# A nanobody on the helical face of FlgN

What makes one design better than another against FlgN, a bacterial flagellar protein? Here the target is FlgN from an Acidobacteriota bacterium, and the binder is a nanobody changed a little at a time, each round starting from the running best.

Target sequence: MDSNEILKALERERALLEDFICLSEEQLLLLEDEDIDAVNSLLQMRADLMMELTAIETTLGTWISQIRNDPSVTSEMMREFRAVNDEIVSMANHIVEIDEQTHARLDMMKERTRRDIENSDRTRQPLHLYSDPYKRKV

Starting nanobody sequence: EVQLVESGGGLVQAGGSLRLSCVASGIDISTRIMAWYRQPPGNERDWVATIFSEMTNYADSVKGRFTVSRDNAKNTLYLQMNSLEPEDTATYYCWDMNNRIWGQGTLVTVSS

Are these results measured? No: the structures are computer models, and every binding outcome is an estimate from predicted interfaces, untested in the laboratory.

## The site on the target

What does the nanobody face? Mostly helices, with residues numbered sequentially along each chain. The target offers nonpolar side chains, among them Phe20, Met50, Met51, Leu53, Val89, Ala92, Ile95 and Val96. Between them sit polar and acidic groups such as Glu13, Glu57, Asn85, Asn93 and Asp99, while Tyr134 and Lys137 lie in loops.

How does the starting nanobody meet it? Phe52 in CDR2 packs against Phe20, Met50, Ile95 and Val96. In CDR3, Trp95 hydrogen-bonds to Glu57 and packs on Gly61, and Arg100 forms salt bridges with Glu13 and Glu57. The framework residues Tyr37, Trp47 and Trp102 add contacts with Thr58, Met51, Thr54 and Gly61.

## CDR2 and the tip of CDR3

What happens when Asn57 to Ala, in CDR2, is combined with Asn98 to Gln, in CDR3?

The pair is predicted to improve binding and becomes the running best. Asn57 only grazes target Met50 and Met51, whereas Ala57 packs on Met50. Asn98 packs on Val89 and hydrogen-bonds to Asn93; Gln98 keeps Val89, loses the Asn93 bond and gains one from its backbone to Asn85. A small nonpolar residue plausibly suits Met50 better than an amide does, but this round cannot divide the credit.

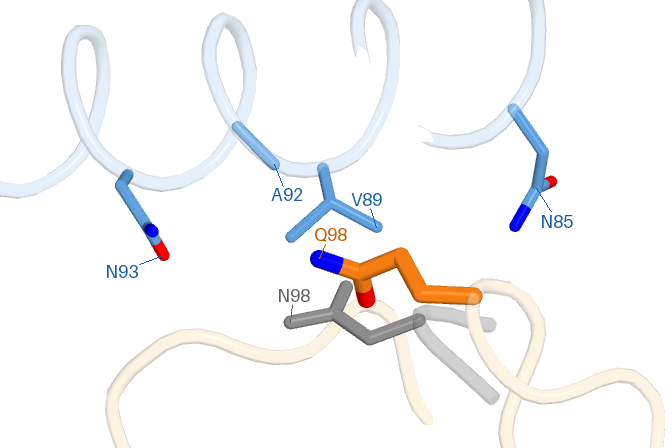
Close-up of Asn98 to Gln, with the old side chain gray, the new one orange and target residues Asn85, Val89, Ala92 and Asn93 blue. Only one of the repeated predictions is pictured each time, with dashes for its possible hydrogen bonds; a bond that most other predictions lack is treated as absent in the text.

Can CDR2 do without an aromatic ring, with Phe52 to Ile?

This substitution is predicted to leave binding about the same, so Phe52 stays. Phe52 packs on target Met50, Ala92 and Ile95. Ile52 keeps Met50 and Ile95 and reaches Phe20, Val96 and Asp99, but the whole pose shifts, and hydrogen bonds from Tyr37, Thr50 and Ser53 disappear. One nonpolar side chain replaces another here, which may be why the gains and losses roughly balance.

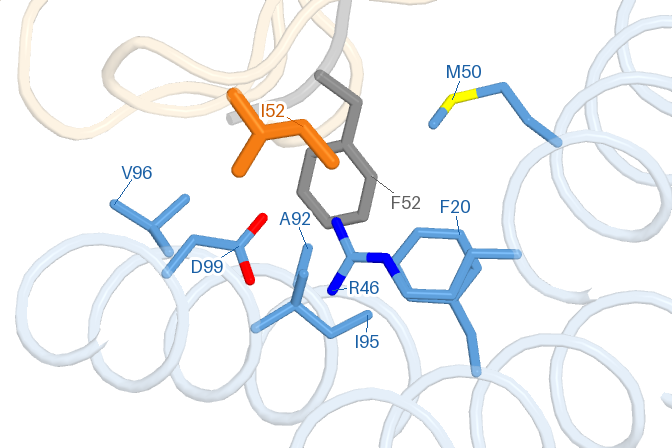
Close-up of Phe52 to Ile, with target residues Phe20, Arg46, Met50, Ala92, Ile95, Val96 and Asp99.

## CDR1 along the helix

Does the hydroxyl of Ser30, in CDR1, matter if the substitution is Ser30 to Ala?

Binding is predicted to be essentially unchanged, and the running best keeps Ser30. Both side chains make only marginal contact with target Val96. With so little touching the target, there is probably little to win or lose.

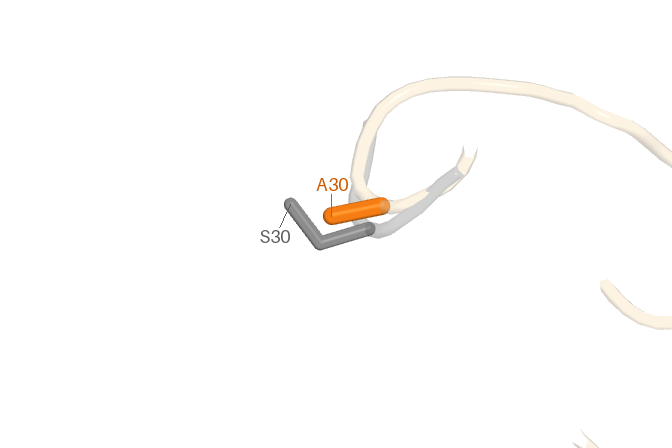
Close-up of Ser30 to Ala, where no target residue is close enough to be drawn.

Two positions along CDR1, what does Arg32 to Leu do?

It is predicted to improve binding, and Leu32 is carried forward. The contacts do not explain this: Arg32 merely brushes target Val89, Leu32 shows no lasting contact in this model, and Ser53 even loses its packing on Asp99. One possible reason is that a nonpolar side chain suits the neighborhood of Val89 better than a charged one.

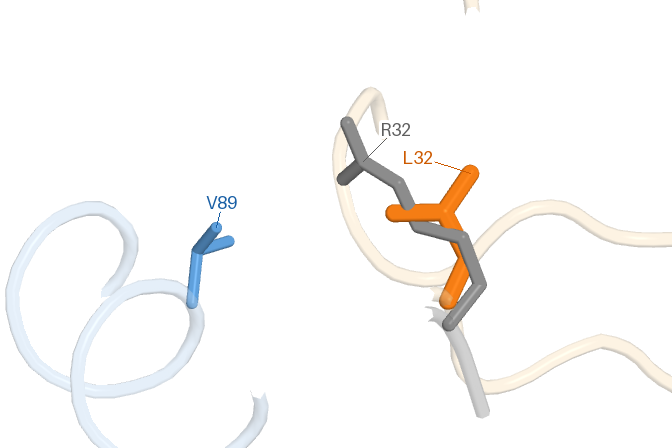
Close-up of Arg32 to Leu, with target residue Val89.

Next door, can the shape of a nonpolar side chain matter, as in Ile33 to Leu?

Yes, according to the model: this round is predicted to improve binding, and Leu33 joins the running best. Ile33 packs on target Leu53; Leu33 keeps that contact and adds Glu57. The two side chains are equal in size but branch differently, which may let leucine touch both residues.

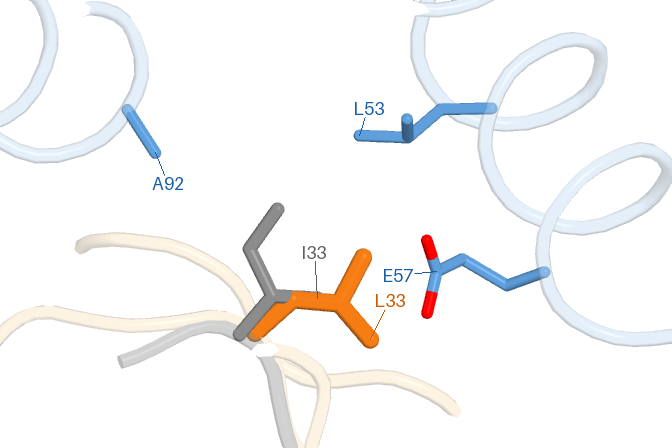
Close-up of Ile33 to Leu, with target residues Leu53, Glu57 and Ala92.

If leucine is accepted at position 32, would a much larger side chain do more, as in Leu32 to Trp?

It is predicted to impair binding, so Leu32 remains. In the running best, Leu32 now packs on target Ala92. Trp32 touches Val89, Ala92 and Asn93, yet Ala57 loses its packing on Met50. More contact at one position is not the same as a better interface, and tryptophan's bulk may be the problem.

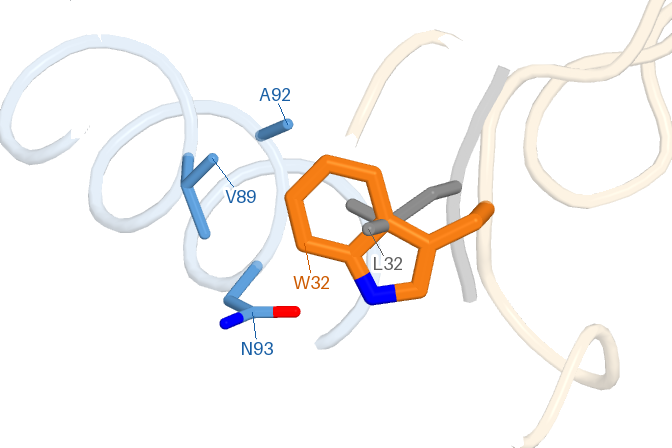
Close-up of Leu32 to Trp, with target residues Val89, Ala92 and Asn93.

What if Leu32 to Arg is paired with Glu54 to Gly, in CDR2?

Together they are predicted to impair binding, and neither is kept. Leu32 gives up Ala92 and Glu54 gives up His103, with no steady contact replacing either; Ala57 also comes away from Met50. Lost side-chain contact is a plausible cause, but the pair alone does not show which substitution is responsible.

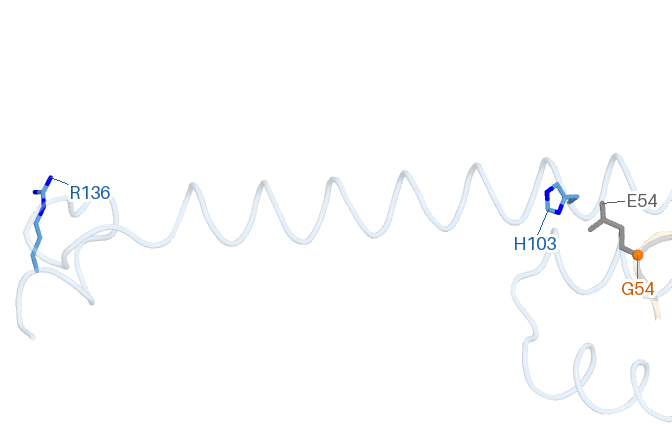
Close-up of Glu54 to Gly, with target residues His103 and Arg136.

## The outer side of CDR2

What does Glu54 to Gly do by itself?

Binding is predicted to stay about the same, and the running best still has Glu54. The glycine again drops the contact with target His103, and Ala57 again loses Met50. The contact with His103 therefore seems to contribute little, and the loss in the paired round is hard to blame on Glu54 to Gly alone.

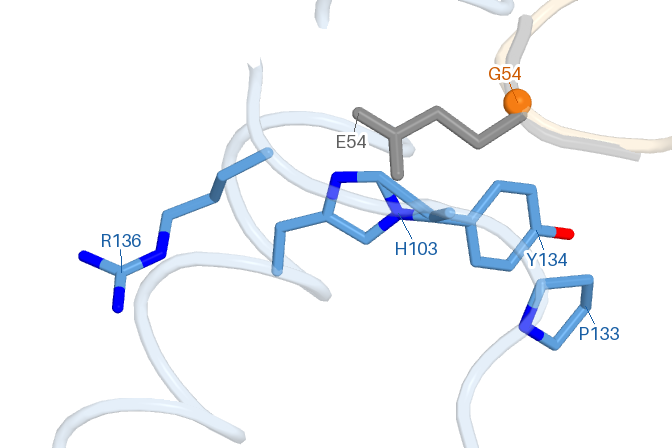
Close-up of Glu54 to Gly, with target residues His103, Pro133, Tyr134 and Arg136.

Is the ring of Tyr58 needed, or will Tyr58 to Ala serve?

The predicted binding barely moves, and Tyr58 stays. Tyr58 packs on target Lys137, in a loop; Ala58 has no steady contact, and Ala57 once more releases Met50. A single contact with a loop lysine may simply be worth little here.

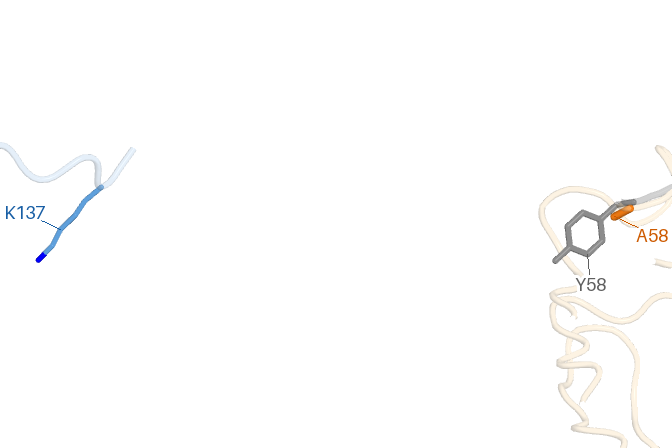
Close-up of Tyr58 to Ala, with target residue Lys137.

## The center of the interface

What follows from changing Thr50 to Val, in CDR2, together with Trp95 to His, in CDR3?

This round is predicted to impair binding severely, and the running best is retained. Thr50 packs on target Met50 and hydrogen-bonds to Thr54, while Trp95 hydrogen-bonds to Glu57 and packs on Gly61. For the variant, the model settles on no trustworthy pose, so its new contacts cannot be read. Valine cannot make threonine's side-chain hydrogen bond and histidine is smaller than tryptophan, so either change could contribute.

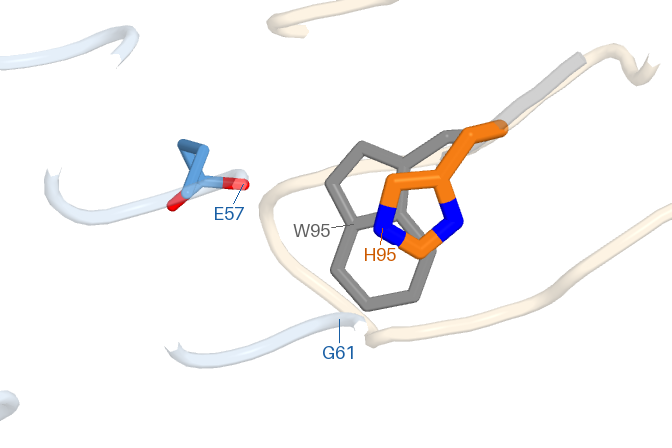
Close-up of Trp95 to His, with the variant laid onto the earlier design's pose and target residues Glu57 and Gly61 shown.

Can an aromatic side chain stand in for a charged one, with Arg100 to Tyr in CDR3?

The substitution is predicted to impair binding, and Arg100 stays. Arg100 forms salt bridges with target Glu13 and Glu57, packs on Ile64 and hydrogen-bonds to Asn85. Tyr100 hydrogen-bonds to Glu13 and Asn85 and packs on Glu57, Leu60, Ile64 and Asn85. It is neutral, however, and the likely cost is the loss of both salt bridges.

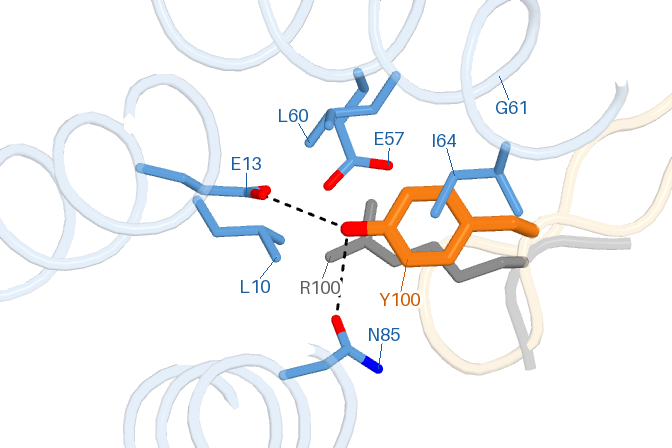
Close-up of Arg100 to Tyr, with target residues Leu10, Glu13, Glu57, Leu60, Gly61, Ile64 and Asn85.

## CDR1 beside Phe52

Would a polar side chain suit position 33, as in Leu33 to Gln?

It is predicted to impair binding, so Leu33 is kept. Gln33 still packs on target Leu53 but no longer on Glu57. Nearby, Thr50 loses its hydrogen bond to Thr54, and Phe52 its packing on Met50. A polar amide is probably a poorer partner for Leu53 than leucine is.

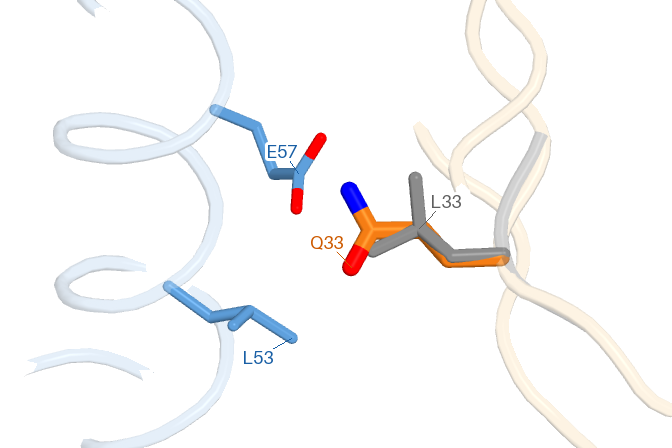
Close-up of Leu33 to Gln, with target residues Leu53 and Glu57.

What if Leu32 to Arg is joined by Phe52 to Leu?

The pair is predicted to impair binding, and the running best does not change. Phe52 packs on target Phe20, Met50, Leu53, Ala92 and Ile95; Leu52 keeps only Met50. Arg32 just skims Ala92. Ser53 gains packing on Val96 and Asp99, but Thr31 loses its hydrogen bond to Asn93. The smaller side chain at position 52 may cost contact, though the two effects are not separated.

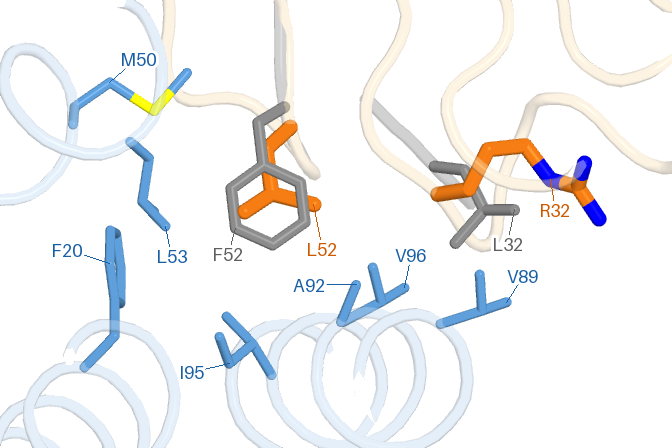
Close-up of Phe52 to Leu and Leu32 to Arg, with target residues Phe20, Met50, Leu53, Val89, Ala92, Ile95 and Val96.

And Leu32 to Arg with nothing else changed?

On its own it is predicted to impair binding, and Leu32 stays. Arg32 trades packing on target Ala92 for faint contact with Val89 and Asn93, and Ala57 loses Met50. A charged side chain finds no acidic partner here, which may explain the cost. The substitution is harmful by itself in the predictions, so it can account for at least part of the loss in both pairs containing it.

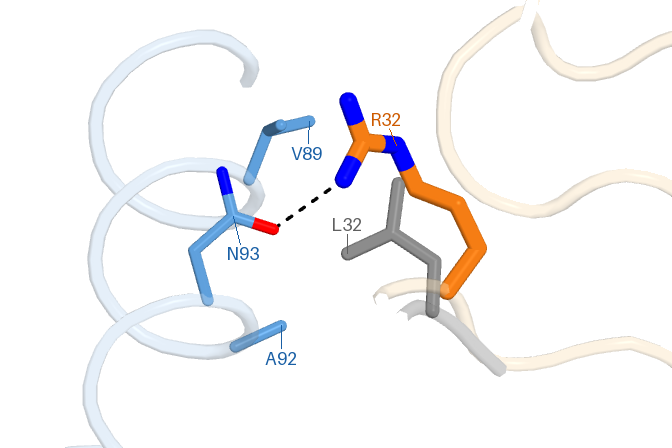
Close-up of Leu32 to Arg, with target residues Val89, Ala92 and Asn93.

## CDR3 and CDR2 side chains revisited

Is the longer amide at position 98 useful, or does Gln98 to Asn do as well?

The return to asparagine is predicted to impair binding, so Gln98 is kept. Both residues pack on target Val89 and hydrogen-bond through their backbone to Asn85. The only listed loss is Ala57 on Met50, which also occurs in rounds with unchanged binding. The contacts therefore leave this result largely unexplained.

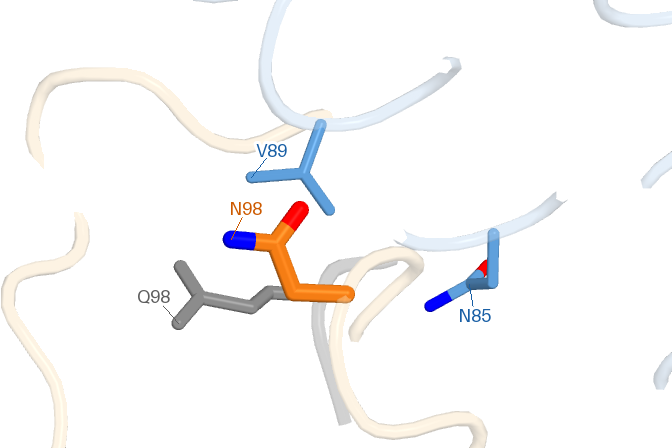
Close-up of Gln98 to Asn, with target residues Asn85 and Val89.

Does adding a hydroxyl to the ring help, with Phe52 to Tyr?

It is predicted to impair binding, and Phe52 remains. Tyr52 still packs on target Phe20, Met50, Ala92 and Ile95, and its side chain gains a hydrogen bond to the backbone of Ala92, but contact with Leu53 goes. Placing a polar group among mostly nonpolar residues may cost more than the new bond returns.

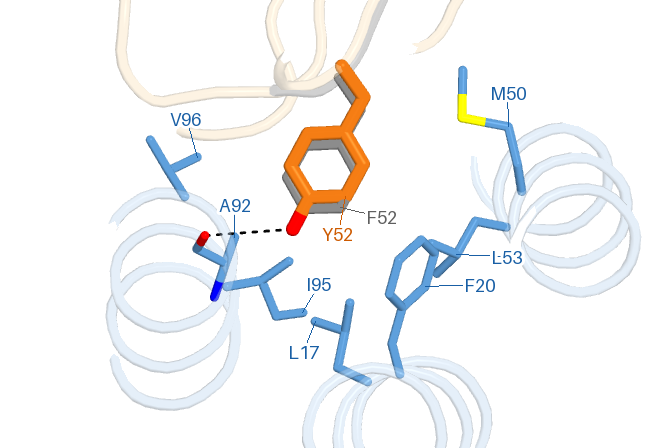
Close-up of Phe52 to Tyr, with target residues Leu17, Phe20, Met50, Leu53, Ala92, Ile95 and Val96.

What do Thr31 to Asn, in CDR1, and Ser53 to Thr, in CDR2, do together?

Binding is predicted to remain about the same, and neither substitution is adopted. Asn31 keeps its packing on target Val96 but loses the hydrogen bond to Asn93. Thr53 keeps the bond to Asp99 and adds packing on Val96 and Asp99, while Ala57 loses Met50. Gains at one position may offset losses at the other, but the pair cannot prove it.

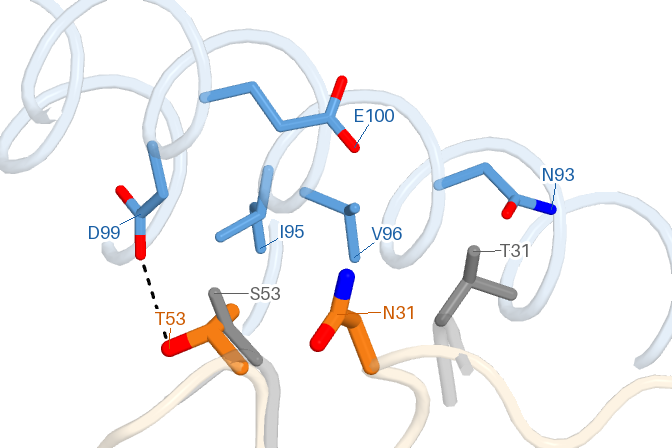
Close-up of Ser53 to Thr and Thr31 to Asn, with target residues Asn93, Ile95, Val96, Asp99 and Glu100.

## The complete interface

Which design stands at the end? The overall best carries Leu32, Leu33, Ala57 and Gln98, and its predicted improvement over the starting nanobody is large.

Final nanobody sequence: EVQLVESGGGLVQAGGSLRLSCVASGIDISTLLMAWYRQPPGNERDWVATIFSEMTAYADSVKGRFTVSRDNAKNTLYLQMNSLEPEDTATYYCWDMQNRIWGQGTLVTVSS

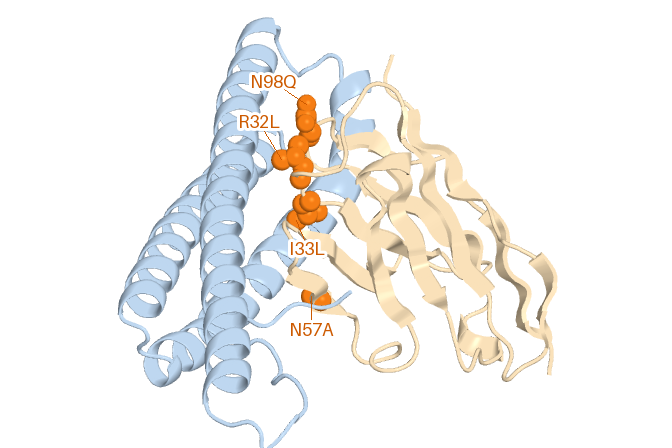
The whole final complex, with the target pale blue, the binder pale orange and the side chains that differ from the start shown as orange spheres.

## What this target wants from a binder

Which positions carry the interface? The predictions favor a nonpolar CDR1 edge, with leucine at 32 and 33. At 32, arginine and tryptophan both fare worse; at 33, so do isoleucine and glutamine. At 52 they favor phenylalanine over tyrosine, while isoleucine merely matched it in an earlier background and leucine was tried only alongside Arg32.

Where is polarity wanted? Arg100 answers target Glu13 and Glu57 with charge, and neutral tyrosine is a poorer substitute. Gln98 is favored over asparagine, for reasons the contacts do not reveal. Thr50 and Trp95 are best left alone as a pair, since changing both is predicted to be very costly, though which matters more is unknown. The benefit of Ala57 is likewise unproven on its own.

Where is there freedom? Ser30, Glu54 and Tyr58 each tolerate a smaller side chain, and Thr31 and Ser53 tolerate their joint change. What should be avoided is charge or excess bulk at 32, a polar group at 33 or 52, and the assumption that more contacts always mean stronger predicted binding.